Scientist: The target is the preprotein translocase subunit SecA from Burkholderia, possibly just one domain of it: MMLTPHELSTLLCVARSPEGVDVANPEFASLVEMGLAMTVDRGQPSVPGSLLTSRGRALLERIACARASGARRH

The starting antibody Fv, VH and VL, is: VH: EVQLVQSGAEVKKPGESLKISCKGSGYSSSSPEIGWVRQMPGKGLEWMGIINISTSAKRYSPSFQGQVTISADKSITTAYLQWSSLKASDTAMYYCARVMTESGSSAYDLWGQGTLVTVSS VL: DIVMTQTPLSSPVTLGQPASISCRSSQSLVDVIGILMLSWLQQRPGQPPRLLIYEGSKRASGVPDRFSGSGAGTDFTLKISRVEAEDVGVYYCMQTVRQPLTFGGGTKVEIK

Modelled complex:
């Protein structure tokens, strides 16, 4: 994984707690530029995963798969 | 099997509004992201923006921000491209395309047939 | 913005002979997880674009094996091993690593 720790943390927040995402912060803007996240129109409610692209979702699934498989290094 | 079907050709005058559509068929309502691409007569391809049909999350190319509106209606798996006031320079072929869901490359693997928009006095 | 530069502009080719199309990007097209975010599109006369190659070298479904993609970093090539009449059209490289998404200017392949 080549995301910075702050970018990864922001991506997880986008997936799980999108209302807590500060869309003005540079990590979110970086995720958008990379095609991992997108925005909704102002005033629309955010639901979990609503700001993820399919590529962003696929990346998080890859991370989850690596952790569940016991590939985690001690 | 899976198709993107676009609305028919349009002939318009400057200053008129227009909304064209891109309907997905042959796949589930949780359809992937749909990109819009412009091709001016005799020219290459230009990316206009992208929308997730399910969430309406979207991103515009800076060149098209404020020039068009991209929207979706997930109940009929349809994306839209809309102008409030057409210009002659909007004369072009407009394509929608689906982002490939089975690769991390975000390639555009399925394209609509195109909608020719002609704007002339 | 990532600039995509294609050469040649036009490639007249004798039927059955190879064609080679070059694309150069102003930045690396390898994303944060190591995927090469470069694709090749074919646009036959009067038709919409069609995906030929994704991830630099993988053929899309239904694409004949006479089409191959190669390259790394910023220099990429699409090759047609034996050009057939149905291969006439304009070919575009496209990057999807960074928004705004951008295309090469196109290469017209035609039978001479």
């Amino acid at each position: 994984m080549m995301l910075t720790p702050h970018e990864l943390s922001t991506l997880l927040c986008v997936a799980r707690s999108p209302e807590g995402v500060d869309v003005a912060n540079p990590e979110f803007a970086s995720l958008v530029e990379m095609g991992l996240a997108m925005t909704v129109d102002r005033g629309q409610p955010s639901v979990p995963g609503s700001l993820l692209t399919s590529r962003g979702r696929a990346l998080l699934e890859r991370i989850a798969c690596a952790r569940a498989s016991g590939a985690r290094r001690h | 099997e899976v198709q993107l079907v676009q609305s028919g050709a349009e002939v318009k005058k400057p200053g008129e509004s227009l909304k064209i559509s891109c309907k997905g068929s042959g796949y589930s309502s949780s359809s992937p992201e749909i990109g819009w691409v412009r091709q001016m007569p005799g020219k290459g391809l230009e990316w206009m923006g992208i929308i997730n049909i399910s969430t309406s999350a979207k991103r515009y190319s800076p060149s098209f921000q404020g020039q068009v509106t991209i929207s979706a209606d997930k109940s009929i798996t349809t994306a839209y491209l809309q102008w409030s006031s057409l210009k002659a320079s909007d004369t072009a072929m407009y394509y929608c395309a689906r982002v490939m869901t089975e690769s991390g490359s975000s390639a555009y693997d399925l394209w609509g047939q195109g909608t020719l928009v002609t704007v002339s006095s | 913005d990532i600039v995509m530069t294609q050469t040649p502009l036009s490639s007249p080719v004798t039927l059955g002979q190879p064609a080679s199309i070059s694309c150069r990007s102003s930045q690396s097209l390898v994303d944060v997880i190591g995927i090469l975010m470069l694709s090749w599109l074919q646009q036959r006369p009067g038709q919409p674009p069609r995906l030929l190659i994704y991830e630099g070298s993988k053929r899309a479904s239904g694409v004949p094996d006479r089409f191959s993609g190669s390259g790394a970093g910023t220099d990429f090539t699409l090759k047609i091993s034996r050009v057939e009449a149905e291969d006439v059209g304009v070919y575009y490289c496209m990057q999807t690593v960074r928004q705004p998404l951008t295309f090469g200017g196109g290469t017209k392949v035609e039978i001479k």

Colleague: Every structure and effect here comes from a computed prediction of the interface, not from measurement.

Scientist: Numbering sequentially along each chain, what happens with VH Glu33 to Ser, in CDR-H1?

Colleague: The design ranks worse, so the start remains our reference. The glutamate rests against target Thr53 and hydrogen bonds to both the backbone and side chain of target Ser54. The serine version cannot be placed reliably. Serine is probably too short to reach those partners.

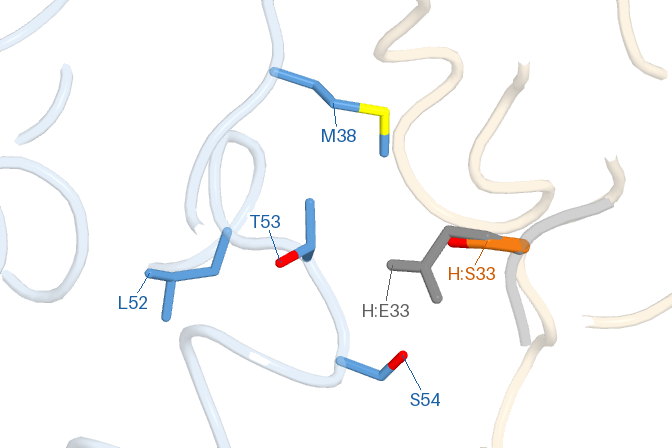
VH Glu33 to Ser, overlaid on the earlier pose, with the old side chain gray, the new one orange and target residues, including Thr53 and Ser54, blue. In every panel, a dashed line is a polar contact in that particular model; a bond that most other predictions lack is treated as absent in the text.

Scientist: What about VH Ala57 to Gly, in CDR-H2?

Colleague: It ranks about the same, and alanine stays. Its methyl group sits against target Met38 and Val40, whereas glycine only grazes those two and Thr39. Elsewhere, VL Val32 picks up target Met1. The methyl appears to be dispensable.

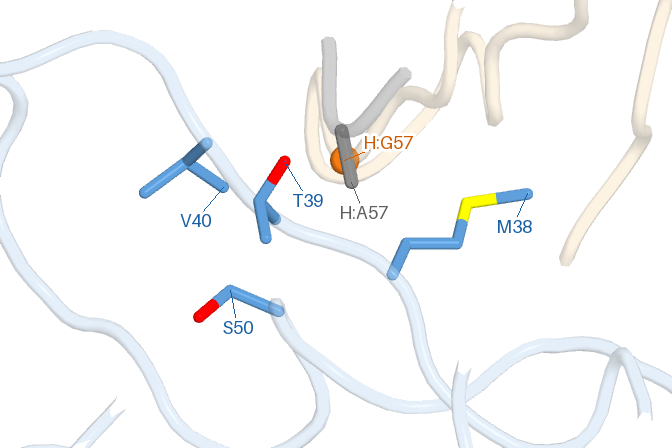
VH Ala57 to Gly, with target Met38, Thr39 and Val40.

Scientist: And VL Gln99 to Tyr, in CDR-L3?

Colleague: That is a predicted loss. The glutamine's backbone hydrogen bonds to the backbone of target Glu33, but with tyrosine the pose is uncertain. A bulky ring may be hard to accommodate where the two main chains approach so closely.

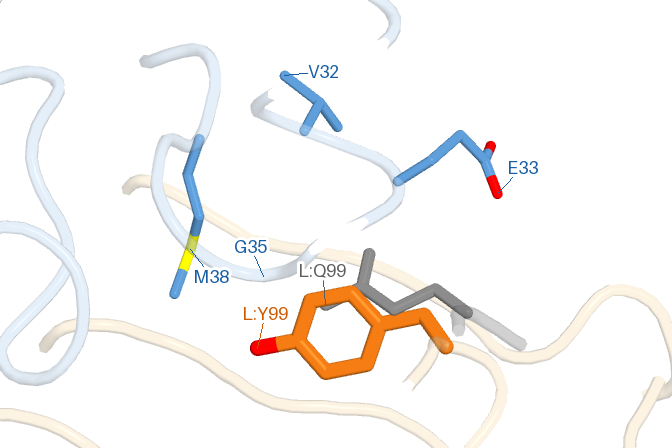
VL Gln99 to Tyr, with target Val32, Glu33 and Gly35.

Scientist: How does VL Ile35 to Asn, in CDR-L1, fare?

Colleague: The ranking hardly moves, so the reference stands. Isoleucine only brushes target Arg62, and asparagine finds no lasting partner, while VL Val32 again picks up target Met1. This position seems too peripheral for a swap from hydrophobic to polar to matter much.

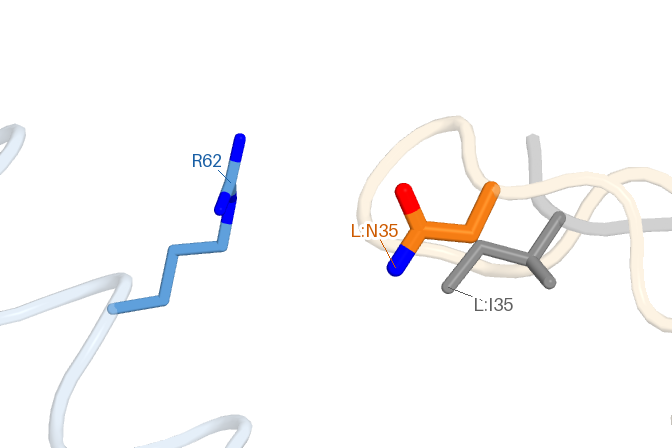
VL Ile35 to Asn, with target Arg62.

Scientist: What does VH Thr55 to Gln do in CDR-H2?

Colleague: It ranks better and becomes the reference. Threonine makes only glancing contact with target Val40, while glutamine lies against target Leu51. VH Asn52 now meets that leucine too, and VL Ile35 settles against target Arg62. The likely advantage is reach: glutamine has a polar tip, but its methylene groups can cover a hydrophobic side chain beyond threonine's range.

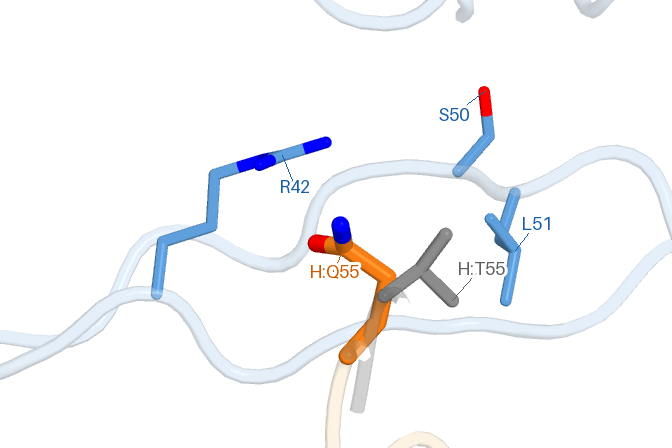
VH Thr55 to Gln, with target Arg42, Ser50 and Leu51.

Scientist: With that carried forward, what about VL Met37 to Lys, in CDR-L1?

Colleague: The predicted loss is large. Methionine lies against target Arg55, and the lysine design has no dependable pose. The two side chains are similar in length, so I suspect charge, since lysine would put a positive group beside a positive arginine.

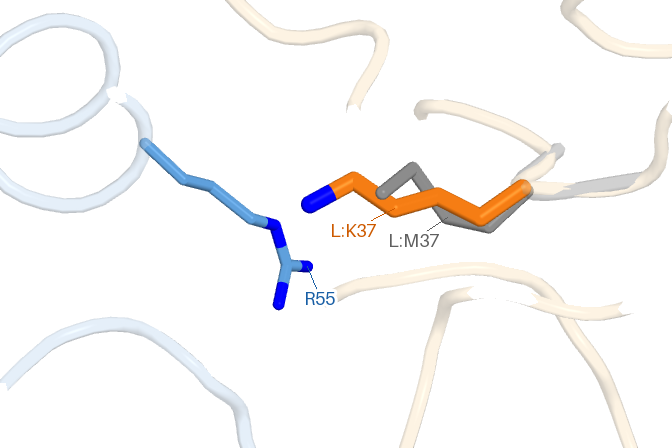
VL Met37 to Lys, overlaid on the earlier pose, with target Arg55.

Scientist: Back in CDR-H2, how does VH Ala57 to Arg compare?

Colleague: It ranks far lower. Alanine contacts target Met38 in the reference, while the prediction cannot settle on a placement with arginine. Given that glycine is tolerated, a plausible reading is that this spot lacks room for a long, charged side chain.

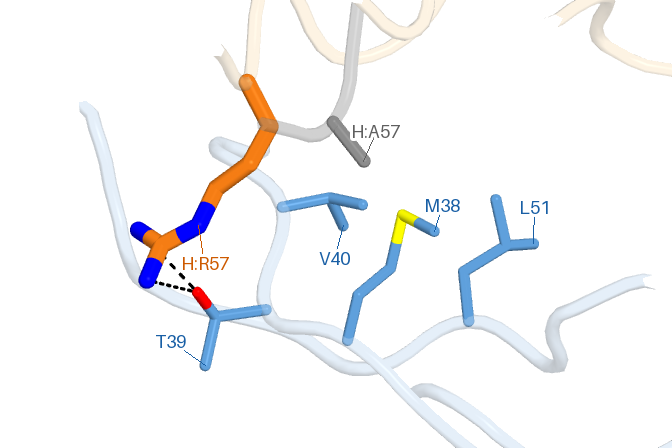
VH Ala57 to Arg, with target Met38, Val40 and Leu51.

Scientist: What comes of VH Gly104 to Tyr, in CDR-H3?

Colleague: A predicted gain, and this design takes over as the reference. Glycine scarcely reaches target Arg55 and Ala58, but tyrosine presses against both and against Leu59 on the same helix. VL Thr96 also gains a backbone hydrogen bond to target Arg55, although VL Ile35 loses its packing against target Arg62. The ring probably fills space that glycine leaves empty, covering nonpolar surface along the helix.

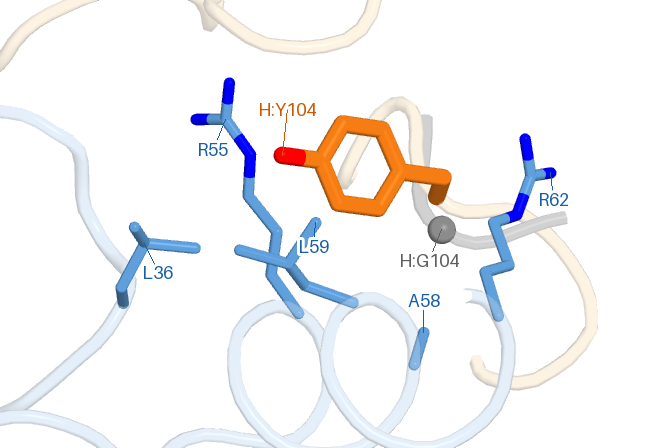
VH Gly104 to Tyr, with target Arg55, Ala58 and Leu59.

Scientist: And VL Val97 to Trp, in CDR-L3?

Colleague: This one ranks lower, so valine stays. Valine lightly touches target Glu33, Met34 and Arg55. Tryptophan packs against the latter two and adds a backbone hydrogen bond to that arginine. These contacts don't explain the loss, and they show that touching more of the target need not improve a design.

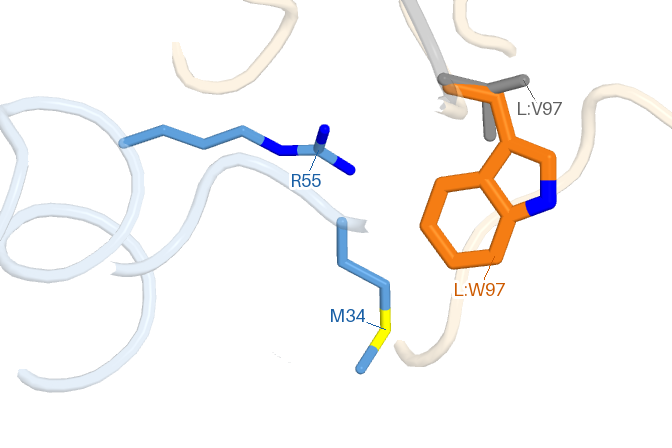
VL Val97 to Trp, with target Met34 and Arg55.

Scientist: What happens with VH Ala57 to Glu?

Colleague: It brings a large predicted loss. Alanine's fit against target Met38 and Val40 gives way to an uncertain pose. Both charges now fare badly here while glycine makes little difference, which suggests a problem with bulk, or with burying either charge against this hydrophobic patch.

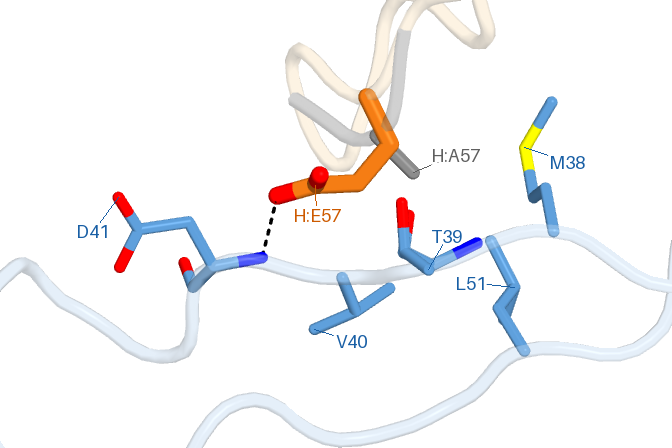
VH Ala57 to Glu, with target Met38, Val40 and Asp41.

Scientist: How about VL Ile33 to Asp, in CDR-L1?

Colleague: The design ranks far worse. Isoleucine rests on target Leu59 and Arg62, and aspartate keeps both contacts while adding a salt bridge to the arginine. The VH contacts shift as well. VH Asn52 and Gln55 lose target Leu51, and VH Ala57 loses target Val40. Meanwhile, VH Gln55 meets target Ser50, and VH Glu33 and Ile50 meet target Met38. The salt bridge apparently cannot offset placing a charge beside leucine, the rearranged packing, or both.

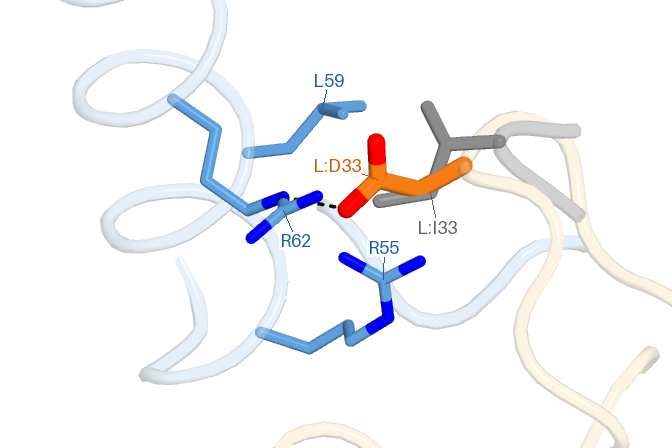
VL Ile33 to Asp, with target Arg55, Leu59 and Arg62.

Scientist: Returning to CDR-L3, what does VL Gln99 to Ile do?

Colleague: It ranks much lower. The backbone hydrogen bond with target Glu33 survives, and VH Glu33 gains packing against target Ser54, so the contacts leave the drop unexplained. Since tyrosine also loses here, the position may prefer a flexible, polar side chain to an aromatic or branched one.

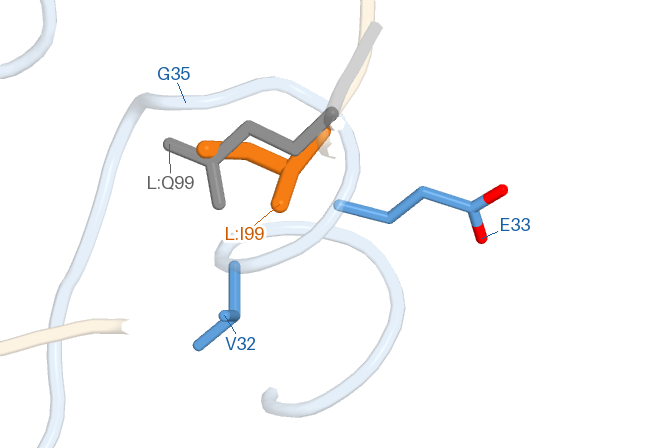
VL Gln99 to Ile, with target Val32, Glu33 and Gly35.

Scientist: And VH Arg59 to Asn, in CDR-H2?

Colleague: The prediction is essentially level, and arginine is kept. Both residues lean on target Val32, but only arginine hydrogen bonds to its backbone. That bond and the positive charge therefore seem to contribute little.

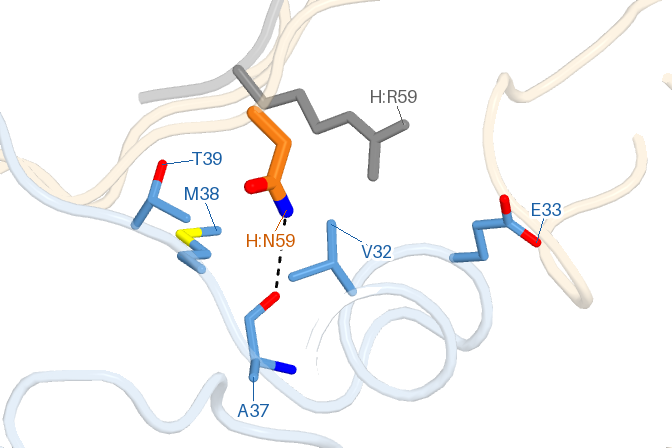
VH Arg59 to Asn, with target Val32, Glu33 and Met38.

Scientist: What is the effect of VH Ile50 to Trp, also in CDR-H2?

Colleague: It ranks higher, making it the new reference. Isoleucine hardly reaches target Met38, whereas tryptophan lies against both Met38 and Thr53. VH Ser106 also gains a hydrogen bond to target Arg55. In exchange, that arginine loses its salt bridge with VL Asp31 and its packing with VL Met37, and VH Glu33 no longer rests on target Thr53. The broad indole ring plausibly fills a gap, helping to outweigh those losses.

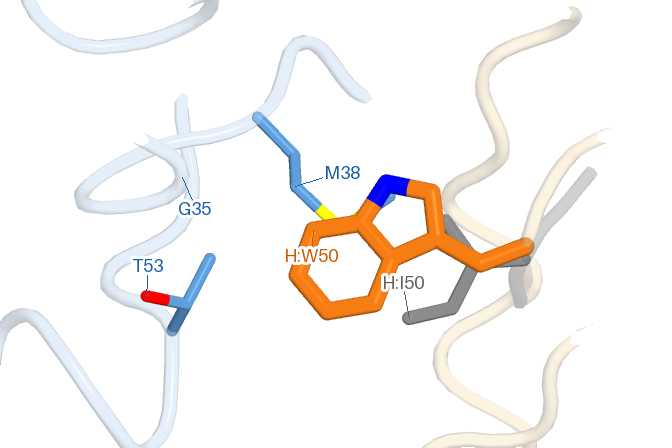
VH Ile50 to Trp, with target Gly35, Met38 and Thr53.

Scientist: How does VL Thr96 to Asn, in CDR-L3, compare?

Colleague: There is no appreciable change in rank, so threonine remains. Either residue hydrogen bonds to target Arg55 through its own backbone, which may be why the side chain swap matters so little.

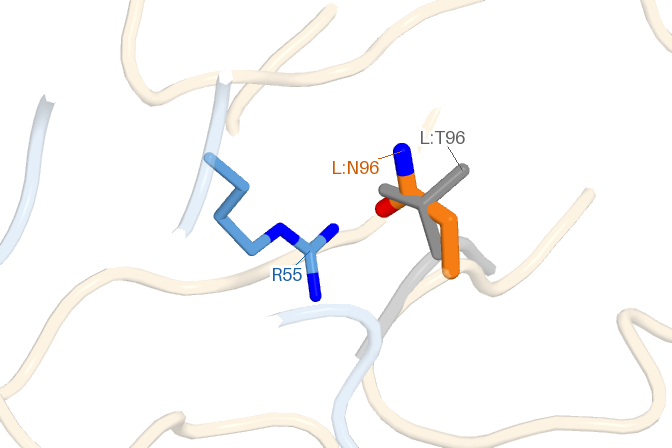
VL Thr96 to Asn, with target Arg55.

Scientist: Which design ranks best overall?

Colleague: The one carrying three mutations: VH Thr55 to Gln, VH Gly104 to Tyr and VH Ile50 to Trp. It ranks far better than the start, and its interface is predicted with confidence. Its sequence is: VH: EVQLVQSGAEVKKPGESLKISCKGSGYSSSSPEIGWVRQMPGKGLEWMGWINISQSAKRYSPSFQGQVTISADKSITTAYLQWSSLKASDTAMYYCARVMTESYSSAYDLWGQGTLVTVSS VL: DIVMTQTPLSSPVTLGQPASISCRSSQSLVDVIGILMLSWLQQRPGQPPRLLIYEGSKRASGVPDRFSGSGAGTDFTLKISRVEAEDVGVYYCMQTVRQPLTFGGGTKVEIK

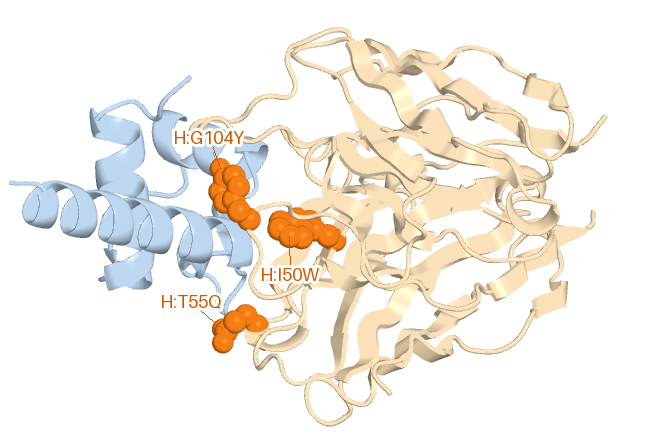
The final complex, with the target pale blue, the binder pale orange and the side chains of VH Trp50, Gln55 and Tyr104 as orange spheres.

Scientist: So what does this target want from a binder?

Colleague: The predictions favor aromatic side chains at VH 50, against target Met38 and Thr53, and at VH 104, against target Arg55, Ala58 and Leu59. They also favor glutamine's reach at VH 55 toward target Leu51.

Around those, they favor keeping VH Glu33 to hydrogen bond with target Ser54, a small residue at VH 57, hydrophobic VL Ile33 by target Leu59, uncharged VL Met37, and VL Gln99 beside target Glu33. The modelled interface also has VL Arg98 forming a salt bridge with target Glu33 and VL Val32 covering the target's first three residues, though no mutation tests either.

They disfavor long, charged residues at VH 57, serine at VH 33, lysine at VL 37, and tyrosine or isoleucine at VL 99. Aspartate at VL 33 and tryptophan at VL 97 are disfavored too, even though each adds a predicted interaction with the target.